Interviewer: The target is ORF139, with the sequence: MERLDRDKALEILNKTSIVLQNQEDFNVSEVRDVYGAKCVTIGYDTEDYFLIYDNNKLTLNSKPNDSGFDNTVTVNSFEDILNTIGEED

The starting minibinder is: FNMSDKEIKELVKKLSTAAGGGKSQFMTDLNIAVLIIMERNGMTKKQAQTLLKRLIKEYYEYVAEQ

Computed backbone of the complex, before any changes:
Amino acid sequence: MERLDRDKALEILNKTSIVLQNQEDFNVSEVRDVYGAKCVTIGYDTEDYFLIYDNNKLTLNSKPNDSGFDNTVTVNSFEDILNTIGEED
Amino acid sequence: FNMSDKEIKELVKKLSTAAGGGKSQFMTDLNIAVLIIMERNGMTKKQAQTLLKRLIKEYYEYVAEQ
Repeated sequence: MERLDRDKALEILNKTSIVLQNQEDFNVSEVRDVYGAKCVTIGYDTEDYFLIYDNNKLTLNSKPNDSGFDNTVTVNSFEDILNTIGEED
Repeated sequence: FNMSDKEIKELVKKLSTAAGGGKSQFMTDLNIAVLIIMERNGMTKKQAQTLLKRLIKEYYEYVAEQ
């Protein structure tokens, strides 16, 4: 069961946005509302990721490509997000 | 899963307005919206890809009409 409290999810979203925007290797958005969900976009190297809180789950999503929508990982912390991005390197 | 033509046009207009006419921001938000729709509706990846292609096509038609 990978449900995450809204206040905790917003804390993680805000932390991700604030901390990573100060890192020169990352291009990150502010926390935004897209289609009724809280989101942060994360650019790292040549890859784009979408951090999305919806349905009581926080997920890190790869940018869809011509082959479809491939990788979604449920995350529960800022450390999970960094570890997931690091693993794709 | 079926999104009506009206719903598709409304989503494109909403996302285009929120992007301030910027294509890059629109495409980013479109990808996010389709990911959300896919998860909420239990769509297959093929169905989500088809929806994404329809929305992109509708976007170019919307832009041409402005």

Designer: Every structure and outcome here is a computed prediction, untested by experiment.

Interviewer: Rate L11→V/Q25→A/L35→Y/R40→K as a change to the binder. L11 rests on target Y35, Q25 grazes target R32, and L35 sits against target F50, I52, N61 and F69. R40 hydrogen-bonds to the target's Y35 backbone and forms a salt bridge with its D54.

Designer: Very harmful, the prediction says. No reliable bound arrangement emerges, so contacts cannot tell us which swap is responsible. The starting design remains our template.

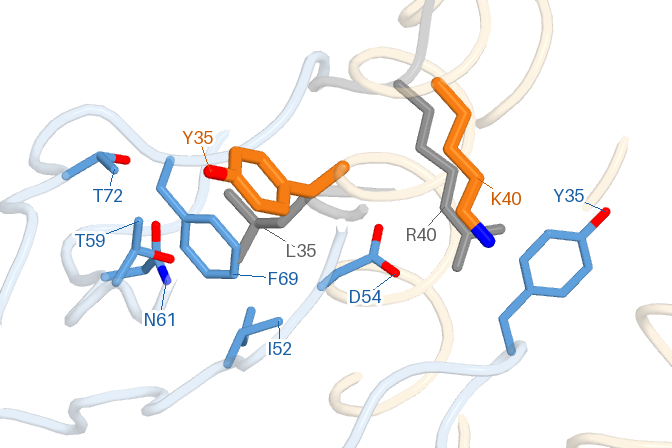
Binder swaps L35→Y/R40→K are shown near target Y35, I52, D54 and F69, with old side chains gray, new ones orange and target residues blue. Here and below, any dashes link polar atoms that lie close in one sampled model; the text counts only contacts that most of the models share.

Interviewer: Is N31→E/I36→T/Q49→N a stronger or weaker binder than the template? In the second helix, N31 touches target F50 and P64, and I36 touches target Y35, A37 and I52. In the third, Q49 skims the target loop around F69.

Designer: A stronger binder, as predicted, and it becomes the template. E31 lies against target F50, K63 and F69, forming a salt bridge with K63. T36 meets target Y35 and D54. N49 settles on target G68 and F69 and hydrogen-bonds to the F69 backbone, though binder M38 loses its F69 contact. The new charge pair and hydrogen bond plausibly help, but no swap is isolated.

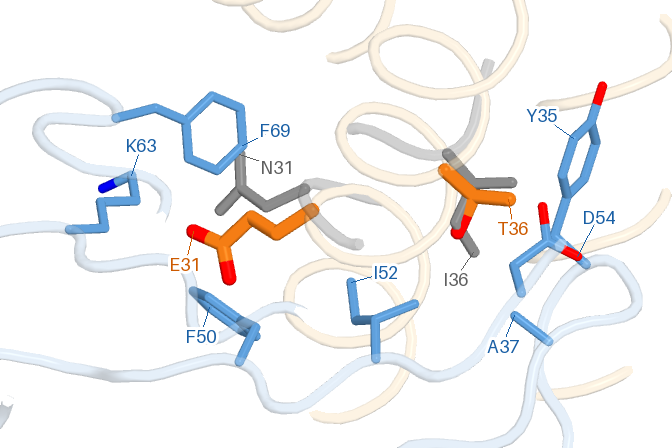
Binder swaps I36→T/N31→E are shown with target Y35, F50, D54, K63 and F69.

Interviewer: If we make L11→S/R40→W, do we lose affinity? Both old residues lean on target Y35, and R40 also pairs with target D54.

Designer: Yes, predicted affinity falls sharply, and the binder cannot be placed with confidence. Serine offers little greasy surface and tryptophan has no positive charge, so either might loosen this patch.

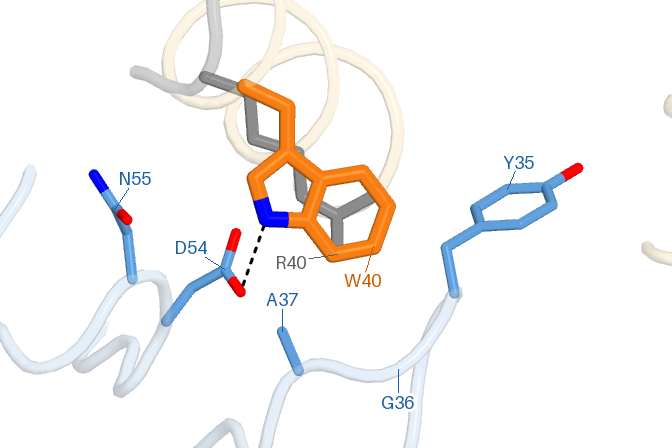
Binder swap R40→W is shown beside target Y35, G36 and D54.

Interviewer: How does D29→E/A33→V/L52→G change affinity? D29 pairs with target R32 and touches target V34, A33 touches target Y35, and L52 touches target F69.

Designer: It is predicted to lower it greatly. E29 keeps the salt bridge but leaves target V34. V33 still meets target Y35, while binder L11 no longer does, and G52 has no lasting contact. Valine may crowd L11 away, and glycine removes packing and tends to destabilize helices.

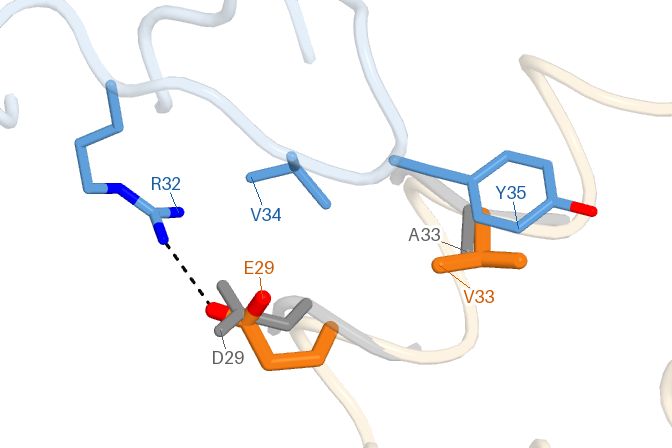
Binder swaps D29→E/A33→V are shown with target R32, V34 and Y35.

Interviewer: Rate Q25→K/M38→A/A48→S/L52→F. Q25 brushes target R32, M38 brushes target N61 and T72, and A48 and L52 both sit against target F69.

Designer: Expected to be very harmful. K25 puts a positive charge near target R32, A38 makes no steady contact, and S48 hardly reaches target F69, though F52 still meets it. Repulsion and a poorer fit around that ring may outweigh the packing gained by binder T36, R40 and K45.

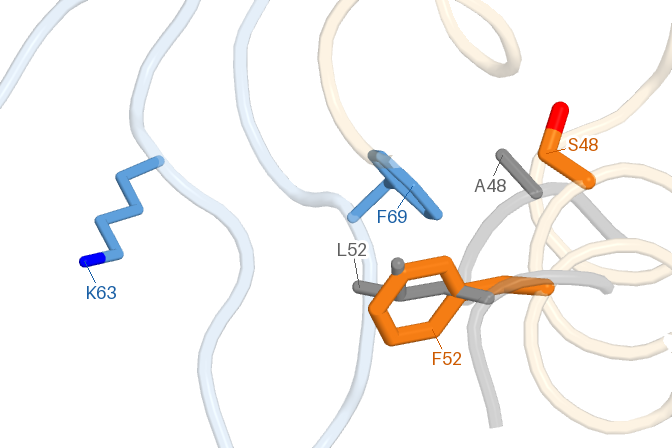
Binder swaps L52→F/A48→S are shown with target K63 and F69.

Interviewer: Is E31→I/I32→F/L35→K/A48→G stronger or weaker? E31 pairs with target K63, I32 and L35 cover target F50 and I52, and A48 touches target F69.

Designer: Weaker, by prediction. I31 touches target F50 and P64 without the salt bridge, G48 only grazes target F69, and binder N49 loses its hydrogen bond. F32 extends to target V40 and T41, and K35 hydrogen-bonds to target N61 and T72. Those additions may not repay the lost bonds and the cost of a charge in a greasy patch.

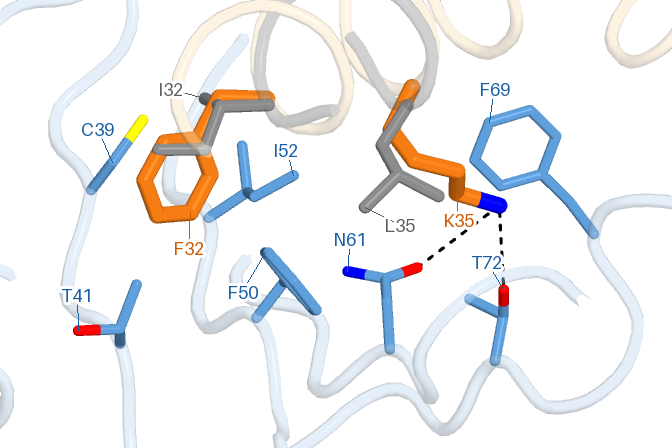
Binder swaps I32→F/L35→K are shown with target T41, F50, I52, N61 and T72.

Interviewer: Do we lose affinity with E31→I/E39→T/L52→I? The glutamates pair with target K63 and K57, respectively, and L52 rests on target F69.

Designer: Yes, computed affinity drops steeply. I31 meets target F50 and P64 and binder I52 stays on target F69, but both salt bridges disappear, along with binder N49's hydrogen bond. A new pairing of binder K45 with target D70 apparently cannot compensate.

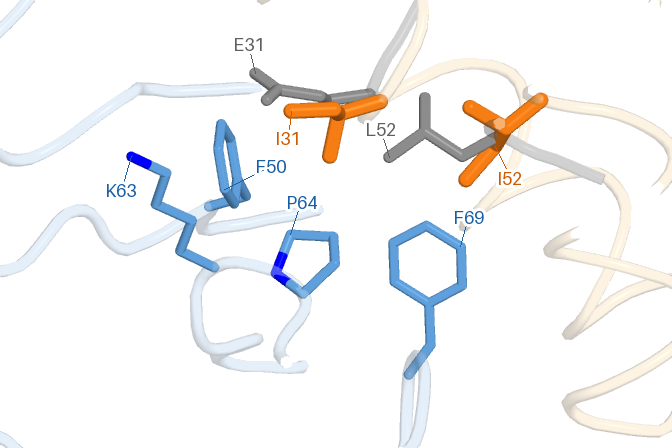
Binder swaps E31→I/L52→I are shown with target F50, K63, P64 and F69.

Interviewer: What does A33→M/E39→K do to affinity? A33 lies against target Y35, and E39 pairs with target K57.

Designer: It lowers predicted affinity a great deal. K39 trades the salt bridge for hydrogen bonds to target T59 and N61. M33 touches target Y35, but binder L11 and R40 stop packing there. As with valine, extra bulk at 33 may displace neighbours, and the charge reversal could also hurt.

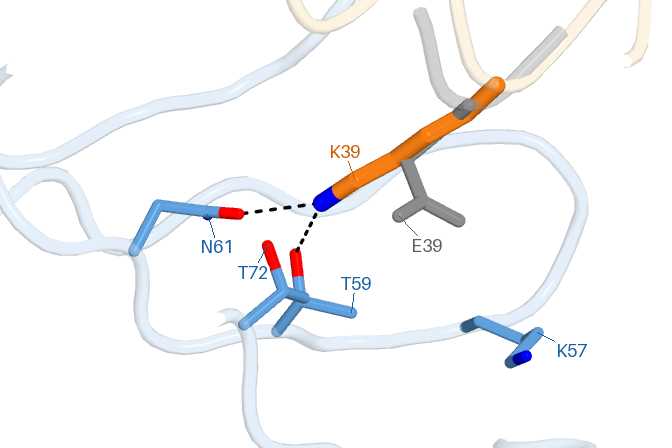
Binder swap E39→K is shown with target K57, T59 and N61.

Interviewer: Rate D29→R/N49→Q. D29 pairs with target R32, while N49 touches target G68 and bonds to the target's F69 backbone.

Designer: Very harmful in the prediction, with no dependable placement of the binder. Arginine would face another arginine, and the longer glutamine might overshoot the backbone bond, but both are inferences from the template.

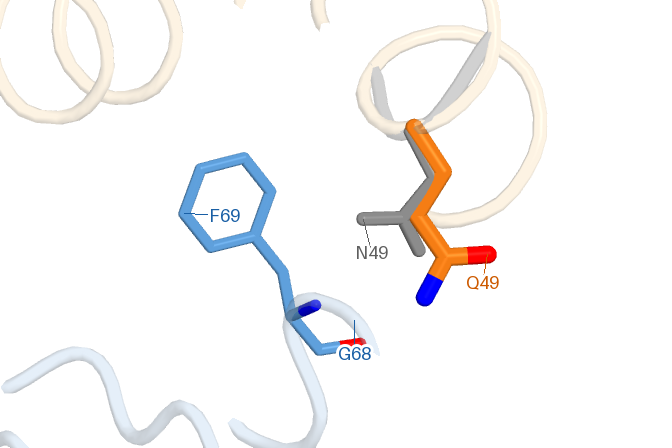
Binder swap N49→Q is overlaid on the template's pose beside target G68 and F69.

Interviewer: Is the D29→M/E31→F/V34→I/L35→S variant stronger or weaker? D29 and E31 pair with target R32 and K63, binder V34 touches target F69, and L35 reaches target F50, I52, N61 and F69.

Designer: Much weaker, as modelled. M29, F31 and I34 keep packing against the target, but both salt bridges go, and little S35 scarcely reaches it. Greasy contact seems a poor substitute for those charge pairs, and serine probably leaves a hollow.

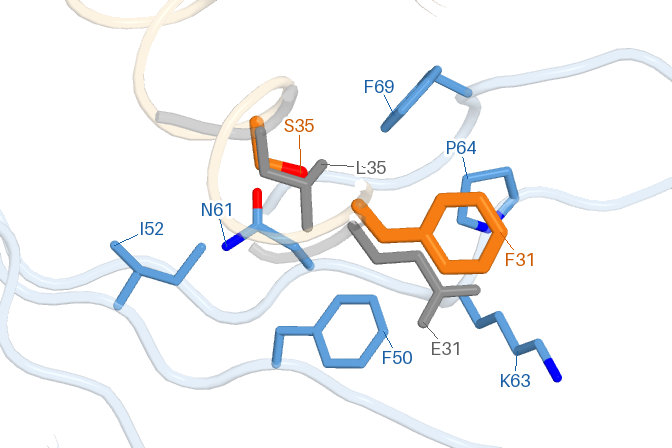
Binder swaps E31→F/L35→S are shown with target F50, I52, K63 and F69.

Interviewer: If we make D29→E/I37→H, do we lose affinity? D29 contacts target R32 and V34, and I37 rests on target Y35.

Designer: Yes, predicted affinity falls a long way. Yet E29 keeps both contacts, and H37 stays on target Y35 and adds a hydrogen bond to it. The contacts don't explain this loss.

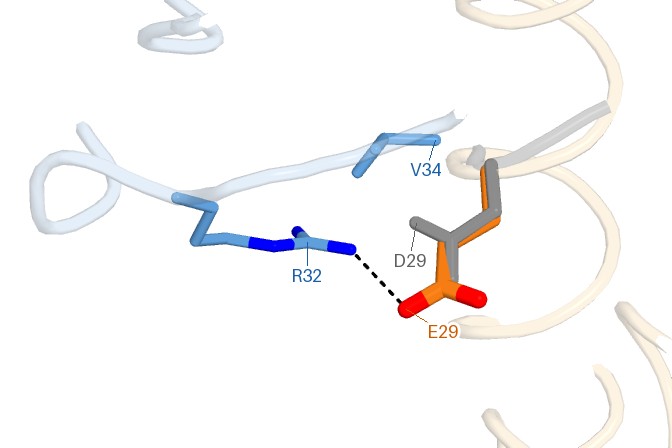
Binder swap D29→E is shown with target R32 and V34.

Interviewer: How does L11→V/D29→E/R40→K/L52→V change affinity? L11 and R40 meet target Y35, D29 and R40 pair with target R32 and D54, and L52 meets target F69.

Designer: It is expected to lower it severely, and no trustworthy complex emerges. Each swap preserves its chemical class, which suggests that length and shape matter at one or more of these positions.

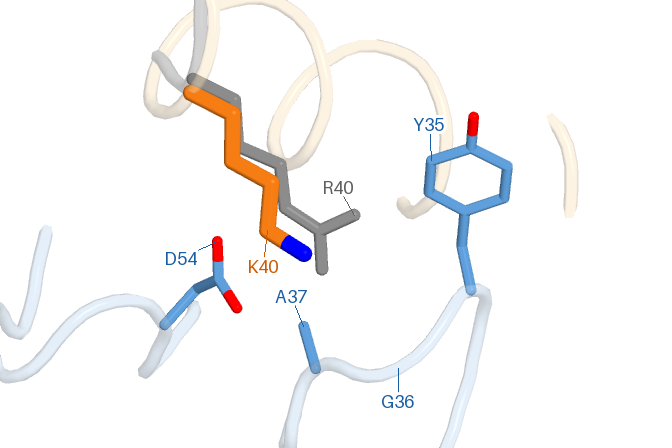
Binder swap R40→K is overlaid on the template's pose near target Y35 and D54.

Interviewer: Rate V34→E/R40→K/A48→V. Binder V34 and A48 touch target F69, and R40 links the target's Y35 backbone and D54.

Designer: Predicted to be very harmful, again without a credible bound position. Lysine may be unable to hold both partners as arginine's broad tip does, though charge or bulk beside target F69 could equally be responsible.

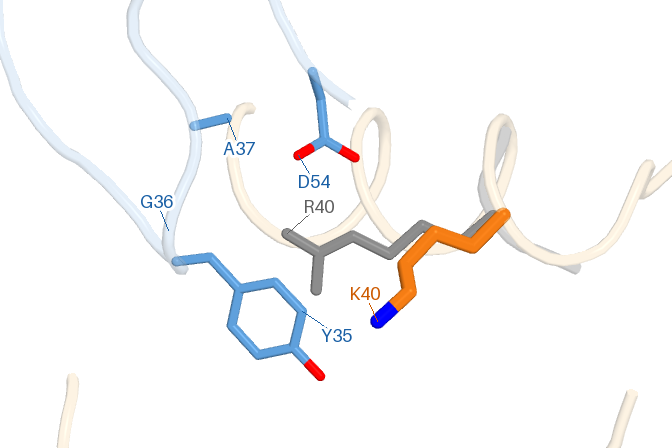
Binder swap R40→K is laid onto the template's pose with target Y35, G36, A37 and D54.

Interviewer: Is I32→V/K45→F stronger or weaker? I32 covers target V34, C39, F50 and I52. K45 touches target F69 and N71 and hydrogen-bonds to target T72.

Designer: Stronger, by prediction, so this is the new template. V32 keeps its partners except target F50, and F45 lies against target F69, D70 and N71. Binder T28 gains contact with target T41, while binder A48 eases off F69. An aromatic ring may suit this surface better than flexible lysine, although the smaller valine could also contribute.

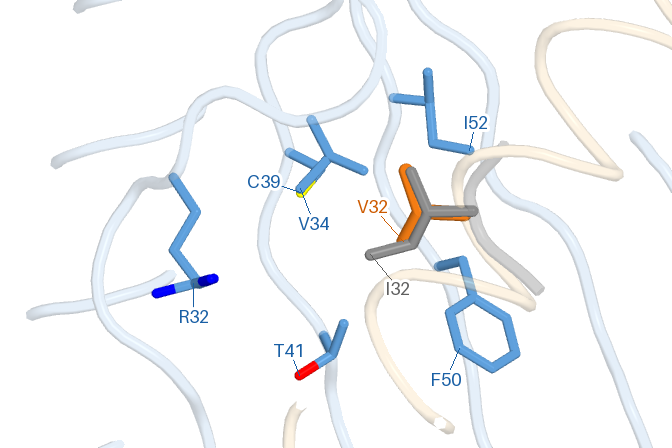
Binder swap I32→V is shown with target V34, C39, T41, F50 and I52.

Interviewer: Do we lose affinity with T36→L/I37→T/R40→Q? All three old residues touch target Y35, and R40 also bonds to its backbone and pairs with target D54.

Designer: Yes, modelled affinity falls heavily. L36 shifts to target A37 and D54, T37 loses steady contact, and Q40 merely brushes D54. Binder V32 also leaves target C39. Dismantling much of the cradle around target Y35 is the likely cause.

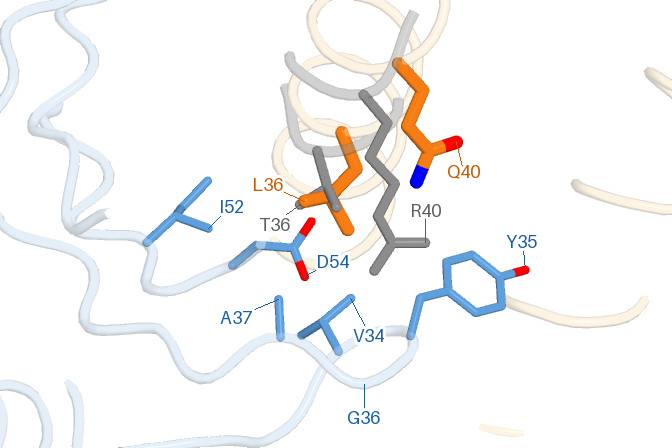
Binder swaps T36→L/R40→Q are shown with target Y35, A37 and D54.

Interviewer: How does K14→E/Y62→F change affinity? These sit in the first and third helices, neither in steady contact with the target.

Designer: It leaves predicted affinity about unchanged. Neither new residue engages the target, which probably explains why even a charge reversal is tolerated. The template stays as it is.

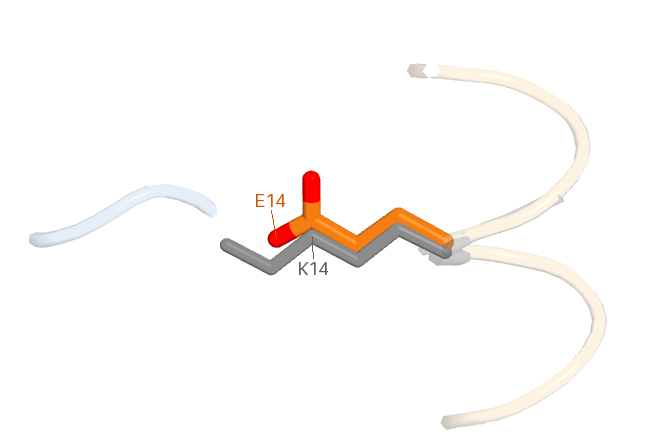
Binder swap K14→E is shown with no target residue near enough to draw.

Interviewer: Rate I8→V/A18→N/K23→E/Y62→F. I8 and A18 are in the first helix, K23 in the second and Y62 in the third, and none has a lasting target contact.

Designer: Beneficial, the prediction says, and all four swaps enter the template. N18 makes backbone-mediated hydrogen bonds with target R32 and D33, and binder F45 now reaches target T72. The other three new residues stay out of contact. N18's hold on the target strand is the most visible explanation, though it is not tested alone.

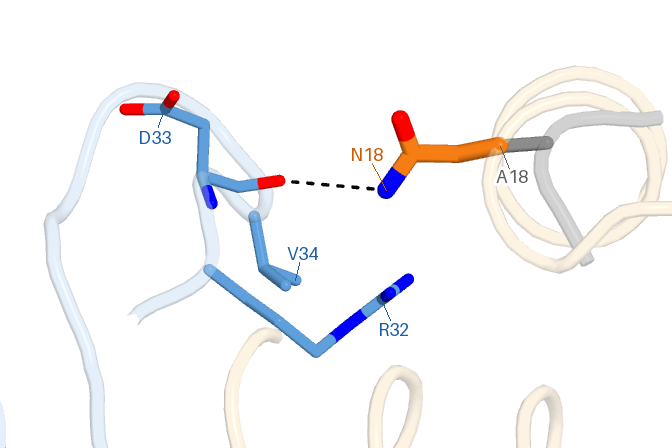
Binder swap A18→N is shown with target R32, D33 and V34.

Interviewer: Is R40→L/A48→L stronger or weaker? R40 holds target Y35 and D54, while A48 now only grazes target F69.

Designer: Far weaker, as computed, with no reliable docked arrangement. Leucine at 40 can supply neither the hydrogen bond nor the salt bridge, and at 48 it may be too bulky.

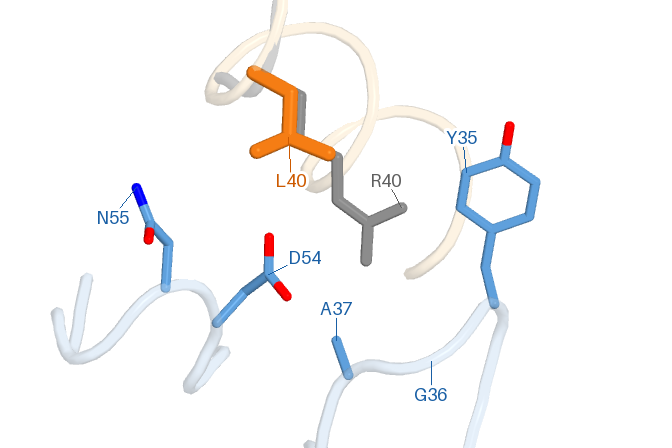
Binder swap R40→L is overlaid on the template's pose near target Y35, G36 and D54.

Interviewer: If we make D29→N/A48→V, do we lose affinity? D29 pairs with target R32 and touches target V34, and A48 lightly meets target F69.

Designer: Yes, predicted affinity falls sharply. N29 keeps target V34 but has only a hydrogen bond to R32. V48 now presses on target F69 and binder T36 on target D54, yet binder N18 loses its hydrogen bonds and T28 leaves target T41. The missing charge or added bulk may shift the binder off those contacts.

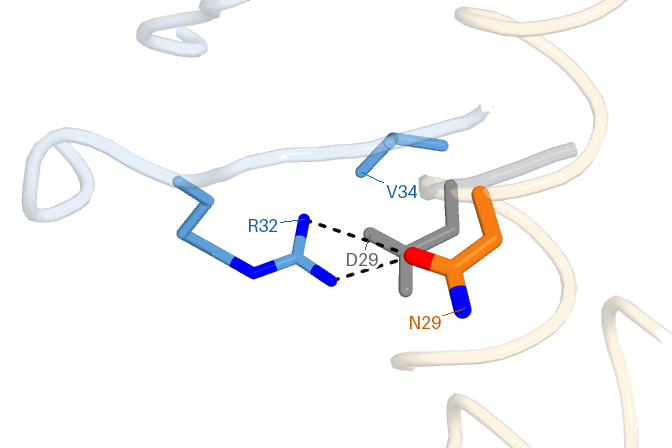
Binder swap D29→N is shown with target R32 and V34.

Interviewer: Which design comes out best overall?

Designer: The template carrying I8→V/A18→N/K23→E/N31→E/I32→V/I36→T/K45→F/Q49→N/Y62→F. It is predicted to bind far better than the start, with a confidently modelled interface. Its sequence is: FNMSDKEVKELVKKLSTNAGGGESQFMTDLEVAVLTIMERNGMTFKQANTLLKRLIKEYYEFVAEQ

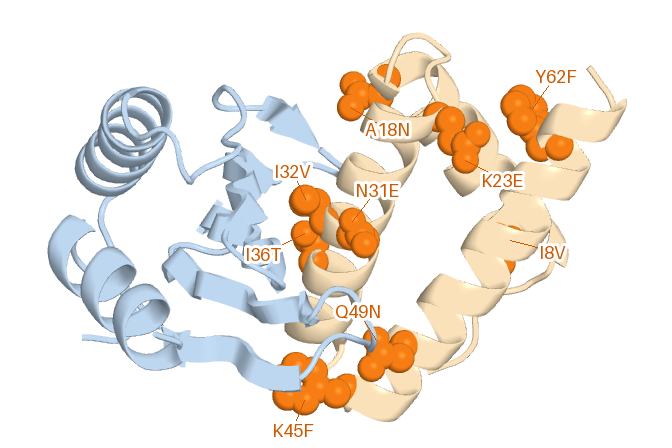
The whole final complex is shown with the target pale blue, the binder pale orange and side chains that differ from the start as orange spheres.

Interviewer: What does this target want from a binder?

Designer: The predictions favor a greasy centre ringed by matched charges, carried mostly by the second helix. Because the swaps come in groups, each position's preference is an inference. In the centre, binder V32 and L35 supply medium-sized aliphatic side chains around target I52. Target Y35 is cradled by binder L11, a small A33, T36, I37 and R40. Target F69 is surrounded by binder V34, L35, an aromatic F45 and L52, with alanine favored nearby at 48.

At the rim, the favored pairs are binder D29 with target R32, E31 with target K63, E39 with target K57, and R40 with target D54. Binder asparagines at 18 and 49 add hydrogen bonds to the target's backbone.

The predictions argue against removing or reversing those charges, enlarging binder positions 33 or 48, or replacing the leucines at 11, 35 and 52. Even the mild-looking D29→E and R40→K appear only in variants predicted to bind far worse, so side-chain shape seems to matter along with charge.